# Mutating an antibody Fv against a PqqD family protein

The target is a PqqD family protein from Pseudonocardia: MLSVQPKIVEGLDLNELDDGMVVFSESTDTVHHLNHTAAVVLQFCDGTHDADAIAGFVAAAFGLADPPVGATKDCLEALNRQGLVS

The starting Fv, with its heavy (H:) and light (L:) chains each numbered sequentially: VH: QVHLVQSGSELKKPGASVKVSCKASGYSYTDSSIKWVRQAPGQGLEWMGWIYTKTEKPAYAQGFTGRFVFSLDTSVDTAFLEISSLKTEDTGIYYCATRLRRRRRRPQRSGNFFHVWGRGTLVTVSS VL: QSVLTQPPSASGTPGQSVNISCSGSSSNMVLIEIYWYQQLPGTAPKLLIYRNDKRASGVPDRFSGSKSDTSASLAISGLRSEDEADYYCATEGIIEDPGLFGGGTKLTVL

Modelled complex:
């Protein structure tokens, strides 16, 4: 279940790339390739920000006029389904 | 310059197996994703999945989780696709592709992101 | 390809401009990064556009990409006969791991 303040699951091997991130999860024995936007969302998941705050940070990082709240929540849910945030 | 050299075309009968190779030239597979793409005759492109060279762990798209195996031999910078129990619908061109990474701190070479594709390996499965 | 929809064909005359659309499900497109590939007859695909609007190395500036909340577009200005090819949009990353291609658009230059 996704927390109100999402946090990166412990024990992930995060490998930053120019075009995103490769995440290895030893617990599920799976590898995920995150695009640049998803990598940015993941990096704000430190357990201290709710989805609205994260959307605000995304807007600032990408120069968006409005926080992409719906899209950010969808991204967080996808990350949660893959076992990357809780 | 980096390019991917794929093995030659294959003619097989149903039920056989095939192993397609993809060798990096001018680049070492140390921390890369090697992706595999299928294109059936007259059809579009399909991602089959990929393998991460650092962990050698594959990920497969839906529909490719059975008879298809990605593997690596990092000592010769070669990725492999093996297809077992070949069916006539496996006929197509199989491409490998990878992304370039910065391997060093060289700002003047920064900014270019591109995929490198092999020329493809035609696999024909016919009775 | 039910997730990324492209028109099956497009056409134009030399010197004109053409746009090829790529539509996904609704608001998810806001954070989805779109790639565009060109496939000339009998050849491997070639990357044209990455991360929505950035041209790959060696791609002429008459090719440009754009993306809105709900769709992406490849624009080709100054159309030339050598632009006759199949064009694919694609996503890569978490939502569609390991990624997804659109169905492709066959561009004819008349």
């Amino acid at each position: 279940m996704l927390s109100v303040q999402p946090k990166i699951v412990e024990g992930l091997d995060l490998n930053e790339l120019d075009d995103g991130m490769v995440v290895f999860s030893e617990s599920t024995d799976t590898v995920h390739h995150l695009n640049h936007t998803a990598a940015v969302v993941l990096q704000f998941c430190d357990g201290t920000h709710d989805a609205d705050a994260i959307a605000g940070f995304v807007a600032a990082a990408f120069g968006l006029a409005d926080p992409p709240v719906g899209a950010t929540k969808d991204c967080l849910e996808a990350l949660n389904r893959q076992g990357l945030v809780s | 310059q980096v390019h991917l050299v794929q093995s030659g075309s294959e003619l097989k009968k149903p039920g056989a197996s095939v192993k397609v190779s993809c060798k990096a030239s001018g680049y070492s597979y140390t921390d890369s994703s090697i992706k595999w793409v299928r294109q059936a005759p007259g059809q579009g492109l399909e991602w089959m999945g990929w393998i991460y060279t650092k962990t050698e762990k594959p990920a497969y798209a839906q529909g490719f989780t059975g008879r298809f195996v990605f593997s690596l031999d990092t000592s010769v910078d070669t990725a492999f696709l093996e297809i077992s129990s070949l069916k006539t619908e496996d006929t197509g061109i199989y491409y490998c592709a990878t992304r370039l990474r910065r391997r060093r701190r060289r700002p003047q070479r920064s900014g270019n992101f591109f995929h490198v594709w092999g020329r493809g390996t035609l696999v024909t499965v016919s009775s | 390809q039910s997730v990324l929809t492209q028109p099956p064909s497009a056409s134009g005359t030399p010197g004109q401009s053409v746009n090829i659309s790529c539509s996904g499900s609704s608001s998810n497109m806001v954070l989805i990064e779109i790639y565009w590939y060109q496939q000339l007859p009998g050849t491997a695909p070639k990357l044209l556009i990455y991360r929505n609007d950035k041209r790959a190395s060696g791609v002429p500036d008459r090719f440009s990409g754009s993306k809105s909340d709900t769709s992406a577009s490849l624009a080709i200005s100054g159309l030339r006969s050598e632009d006759e090819a199949d064009y694919y949009c694609a996503t890569e990353g978490i939502i569609e791991d390991p990624g997804l291609f659109g169905g492709g658009t066959k561009l004819t230059v008349l």

Every structure and outcome here is a computed prediction, and none has been tested by experiment.

## L:E33K/L:I94V

We begin in the light chain. L:Glu33 hydrogen-bonds to the target's His36 and Thr37, while L:Ile94 grazes its His33, Leu34 and Ala38. This design is expected to be a weaker binder, so the start remains the current lead. No reliable pose emerges, but lysine probably suits the backbone amides at this helix tip less well than glutamate.

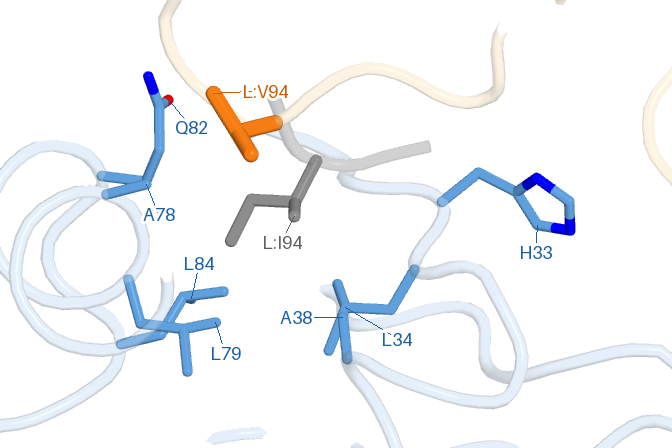
L:I94V, overlaid on the earlier pose, with the old side chain gray, the new one orange, and target residues including His33, Leu34 and Ala38 blue. Dashes in these pictures mark polar contacts in a single prediction; the text goes by what most predictions agree on, which may be fewer bonds.

## H:W50F/H:R102N

H:Trp50 rests against target Val22, Val31, His32 and His33, and H:Arg102 forms a salt bridge with target Asp18. The pair is predicted to be harmless, and the lead stays. Phenylalanine retains Val31 and His33, while asparagine hardly reaches Asp18, so that bridge looks dispensable.

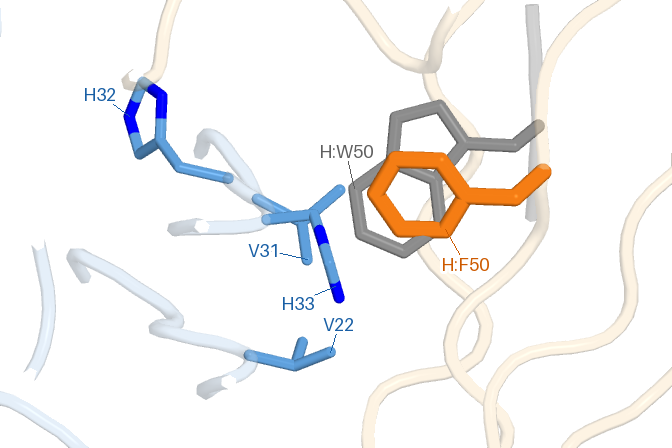
H:W50F beside target Val22, Val31, His32 and His33.

## H:R101Y/L:E96D

H:Arg101 touches target Leu17, while L:Glu96 has no steady partner. We expect a much stronger binder, and this becomes the current lead.

The pose shifts, and H:Trp50 loses several contacts. H:Tyr101 hydrogen-bonds to target Asn15 and touches Val22. L:Asp96 bonds to target His32 and pairs backbone to backbone with His33. Perhaps the shorter acid lets its loop settle against this strand, though either mutation could contribute.

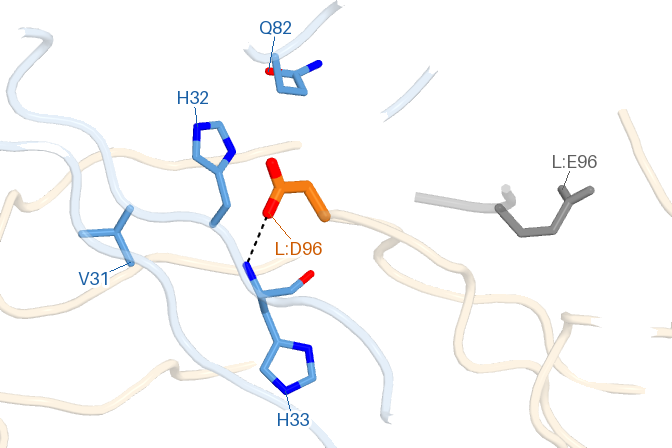
L:E96D near target Val31, His32, His33 and Gln82, with the old binder overlaid on the new pose.

## H:F114K/L:G93T

H:Phe114 leans on target Asp19, and the L:Gly93 backbone bonds to target Asn35. Changing both is predicted to be very harmful. Lysine finds no lasting partner, and threonine loses the Asn35 bond. The loop may need glycine's flexibility, but the lost aromatic contact could also matter.

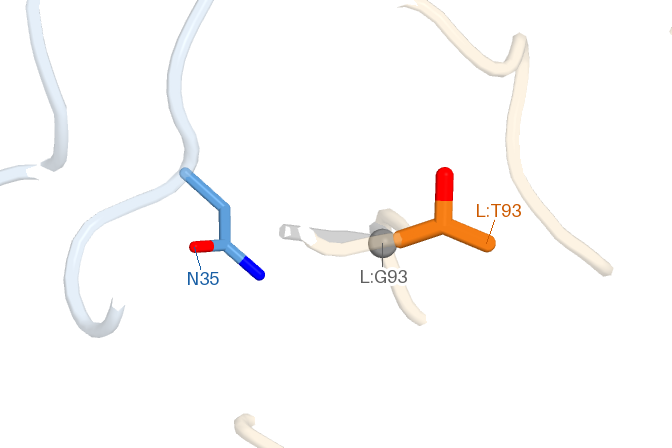
L:G93T beside target Asn35.

## L:I95L/L:D96Y

L:Ile95 sits among target His32, Leu34, Ala78 and Gln82, and L:Asp96 holds His32 and His33. The result is expected to be a weaker binder. Leucine keeps only Ala78, tyrosine has no stable contact, and the pose moves, breaking neighbouring backbone bonds to target Asn35. The whole CDR-L3 loop seems to loosen.

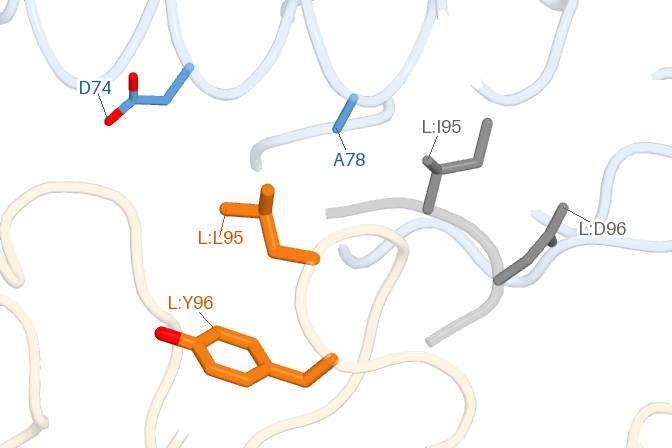
L:I95L/L:D96Y near target Asp74 and Ala78, with the old binder overlaid on the new pose.

## H:Y101R/L:G93F

Now H:Tyr101, which contacts target Asn15 and Val22, returns to arginine, and L:Gly93, bonded to Asn35, gains a ring. This is predicted to be harmful. Arginine only brushes target Glu16 and Asp18. Phenylalanine preserves the backbone bond, but L:Arg51 lets go of target Asp18 and Asp19. Either mutation could be responsible.

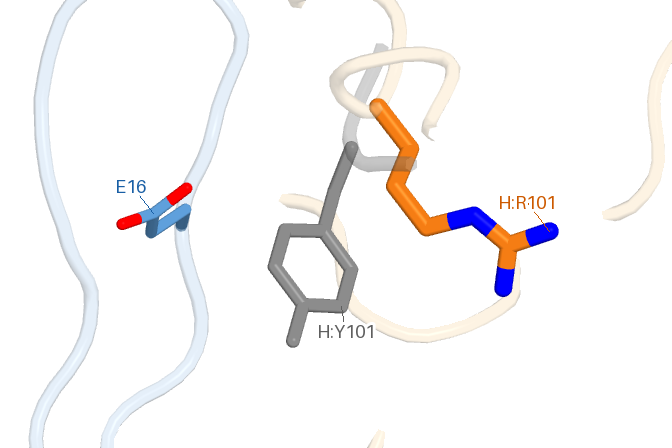
H:Y101R near target Glu16, with the old binder overlaid on the new pose.

## L:R51Y/L:E92S

L:Arg51 bonds to the backbone of target Asp18 and touches Asp19 and His36, while L:Glu92 bonds through its backbone to Asn35. Predicted binding is about unchanged, and we keep the lead. Both replacements reproduce those contacts, suggesting that neither charge is essential.

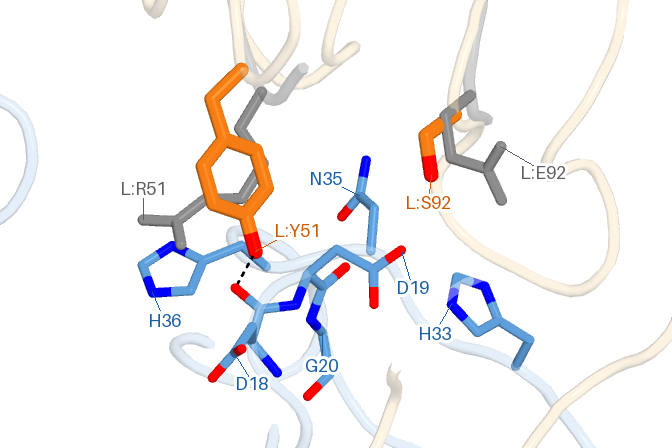
L:R51Y/L:E92S with target Asp18, Asp19, Asn35 and His36.

## L:D96Q

Here only L:Asp96, the partner of target His32 and His33, changes. A weaker binder is expected. Glutamine makes no steady contact, and the pose shifts, returning H:Trp50 to its earlier partners. Glutamine is both longer and neutral, so length, charge or both may matter.

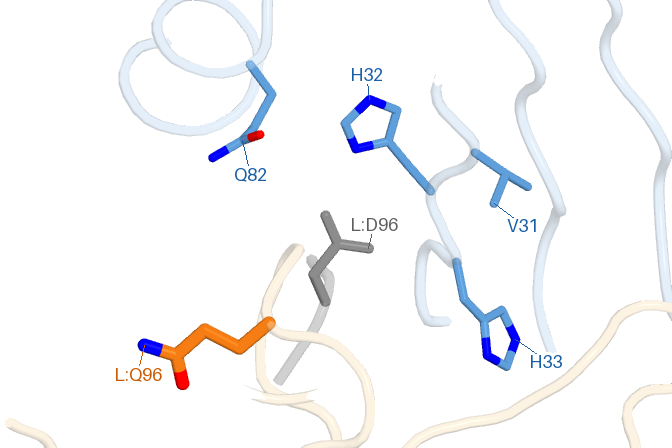
L:D96Q with target Val31, His32, His33 and Gln82.

## H:K54R

Over in CDR-H2, H:Lys54 has no consistent contact with the target. Arginine is predicted to be helpful, giving us a new lead. It forms a salt bridge with target Asp13 and lies against Phe24, while L:Glu33 picks up target Phe62. Its longer reach and flat guanidinium group plausibly serve both acid and ring.

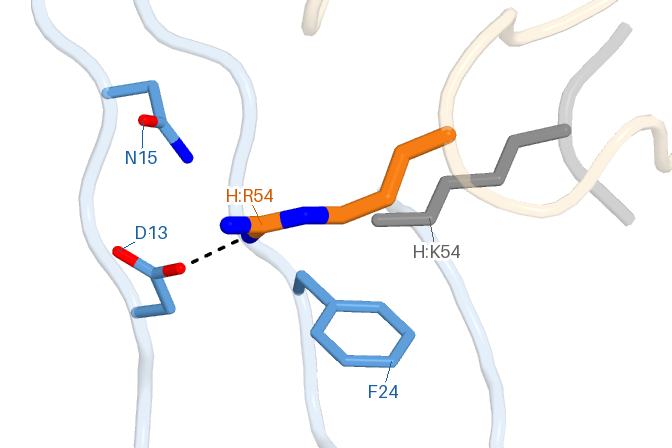
H:K54R with target Asp13, Asn15 and Phe24.

## L:V30R/L:D96V

L:Val30 touches target Leu64, and L:Asp96 still holds His32 and His33. This design is expected to be a much weaker binder. Arginine gains a salt bridge to target Asp66, but valine leaves the strand and the pose changes. The new bridge apparently cannot offset that loss.

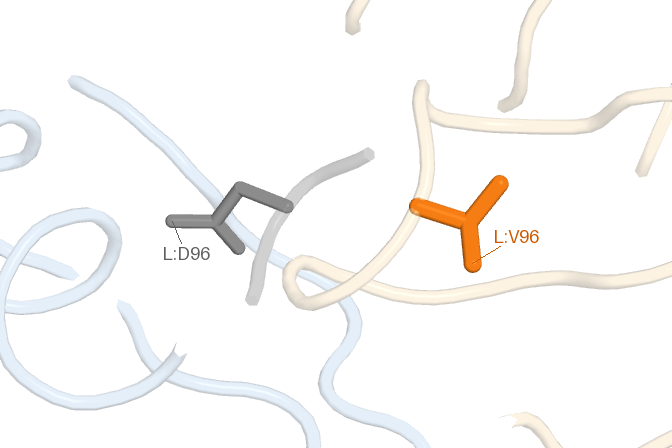
L:D96V, with the old binder overlaid on the new pose and no target residue near enough to draw.

## L:L31T/L:Y35F

L:Leu31 nestles among target Thr37, Val58, Pro68 and Ala71, and L:Tyr35 hydrogen-bonds to Asp19. The mutations are predicted to be harmful. Threonine keeps a backbone bond to Thr37 but packs only against Pro68, and phenylalanine touches Asp19 without bonding. Reduced hydrophobic packing is a likely cost, though it is not isolated.

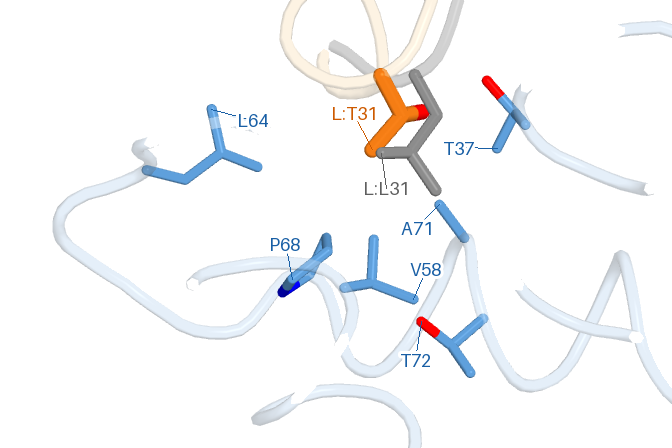
L:L31T with target Thr37, Val58, Pro68 and Ala71.

## H:Y52S

H:Tyr52 covers target Val22 and Val31. Shrinking it is predicted to be harmless, and the lead stands. Serine scarcely meets Val31, while H:Ser33 gains a contact with target His33. The ring appears to be optional.

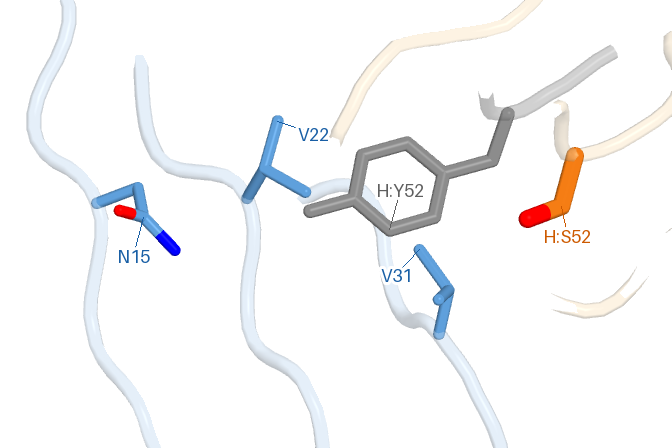
H:Y52S with target Asn15, Val22 and Val31.

## H:W50F/L:D96E

H:Trp50 now bonds to target His33, and L:Asp96 to both His32 and His33. With these two swaps, we expect a far weaker binder. Phenylalanine touches Val31 and His33 without a hydrogen bond, while glutamate turns to target Gln82 in a shifted pose. Charge alone seems insufficient at L:96, although H:W50F may share the blame.

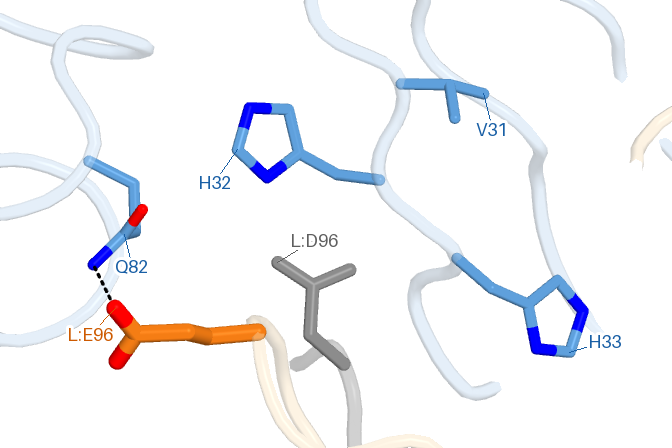
L:D96E with target Val31, His32, His33 and Gln82.

## H:R99S/L:G93P

H:Arg99 makes a salt bridge with target Asp19, and L:Gly93 bonds to Asn35. The combination is predicted to be very harmful. Serine offers Asp19 only a hydrogen bond, proline barely reaches Asn35, and L:Leu31 loses several contacts. Both the missing charge and a stiffer loop could contribute.

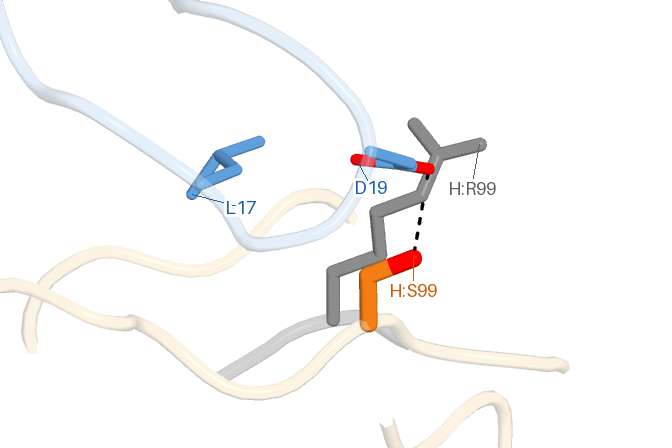
H:R99S with target Leu17 and Asp19.

## H:F114Y/L:G93P

In the current lead, H:Phe114 has no steady partner, while L:Gly93 bonds to target Asn35. A much weaker binder is expected. Tyrosine gains target Asp18 and Asp19, and proline keeps the backbone bond, yet L:Leu31 loses Val58 and L:Glu33 loses Phe62. Proline may disturb how the light chain sits.

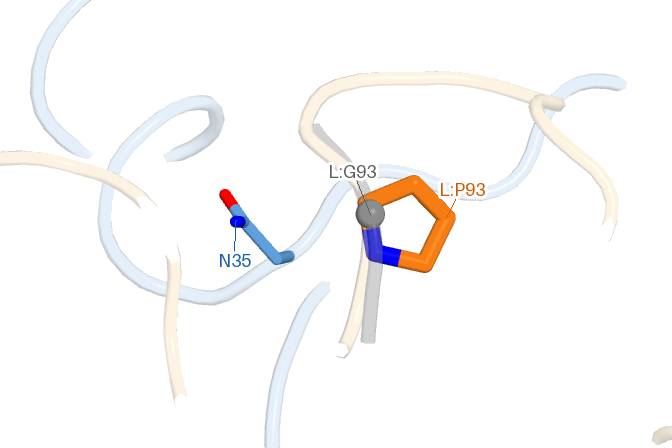
L:G93P beside target Asn35.

## H:S32Y/L:I94L

H:Ser32 makes no lasting contact, and L:Ile94 holds target Asn35 only through its backbone. This design is expected to be a stronger binder and becomes the current lead. Tyrosine reaches target Val22, while leucine keeps the backbone bond and adds Thr37, Ala38 and Cys75. Extra nonpolar packing at either site could explain the gain.

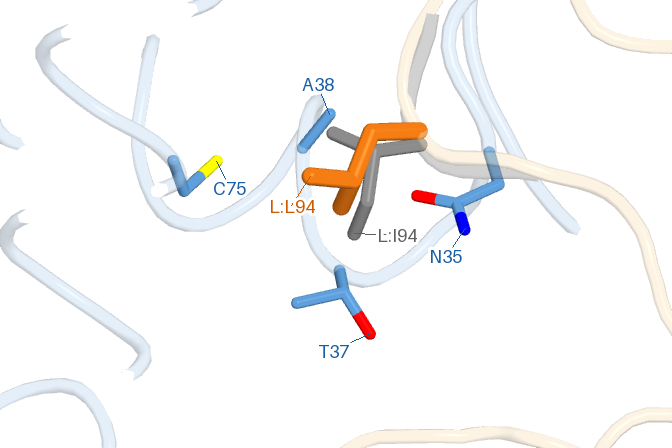
L:I94L with target Asn35, Thr37, Ala38 and Cys75.

## H:R54S/L:Y35S

H:Arg54 engages target Asp13 and Phe24, and L:Tyr35 bonds to Asp19. Two serines are predicted to be harmless, leaving the lead in place. Those contacts vanish, but L:Tyr50 reaches Asp19, L:Arg51 bonds to target His36, and L:Glu92 no longer crowds the like-charged Asp19. These adjustments may compensate.

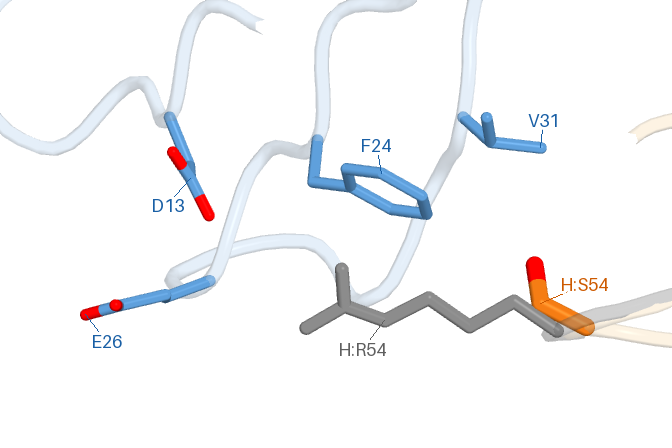
H:R54S with target Asp13, Phe24, Glu26 and Val31.

## H:T55L/H:Y101V

H:Thr55 touches target Phe24 and Val31, and H:Tyr101 now rests on Leu17. We expect a comparable binder, so the lead stays. Leucine meets target Asp29, Thr30 and Val31, while valine retains Leu17. In this setting, a modest hydrophobic side chain seems sufficient at H:101.

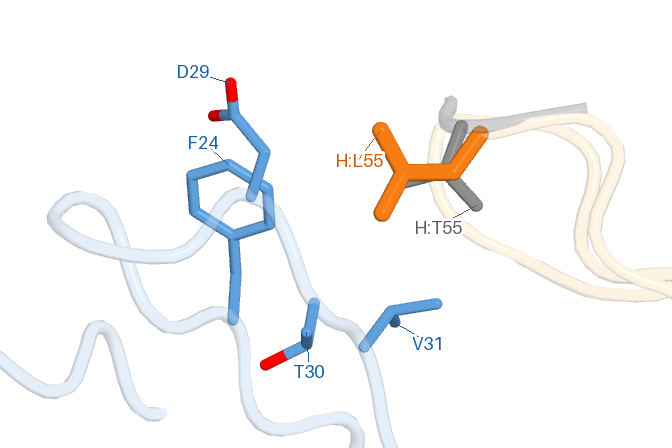
H:T55L with target Phe24, Asp29, Thr30 and Val31.

## The final design and what the target wants

The best design carries H:S32Y/H:K54R/H:R101Y/L:I94L/L:E96D. Its interface is confidently modelled, and it is expected to be a much stronger binder than the start.

Its sequence: VH: QVHLVQSGSELKKPGASVKVSCKASGYSYTDYSIKWVRQAPGQGLEWMGWIYTRTEKPAYAQGFTGRFVFSLDTSVDTAFLEISSLKTEDTGIYYCATRLYRRRRRPQRSGNFFHVWGRGTLVTVSS VL: QSVLTQPPSASGTPGQSVNISCSGSSSNMVLIEIYWYQQLPGTAPKLLIYRNDKRASGVPDRFSGSKSDTSASLAISGLRSEDEADYYCATEGLIDDPGLFGGGTKLTVL

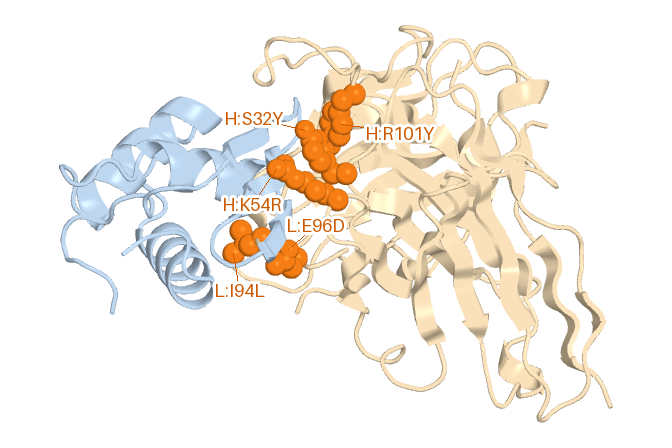
The final complex, with the target pale blue, the binder pale orange, and side chains that differ from the start as orange spheres.

So what do the predictions favor? Above all, they favor a CDR-L3 whose backbone bonds to target His33 and Asn35, with a short acid at L:96 and glycine at L:93. Around it, they favor aliphatic side chains against the target's helices: L:Leu31, L:Leu94 and L:Ile95.

In the heavy chain, they favor H:Arg54 beside target Asp13 and Phe24, though its loss can apparently be offset. With evidence only from paired mutations, they also lean toward a positive H:Arg99 facing target Asp19, an aromatic H:Tyr32 on Val22, and an uncharged residue at H:101. H:52, H:55, L:51 and L:92 look more tolerant.

What should we avoid? Every replacement of L:Asp96, even glutamate, comes with a shifted pose and weaker predicted binding. Every design replacing L:Gly93 also falls behind, though always alongside a second mutation. The predictions favor preserving that loop's fit before adding contacts elsewhere.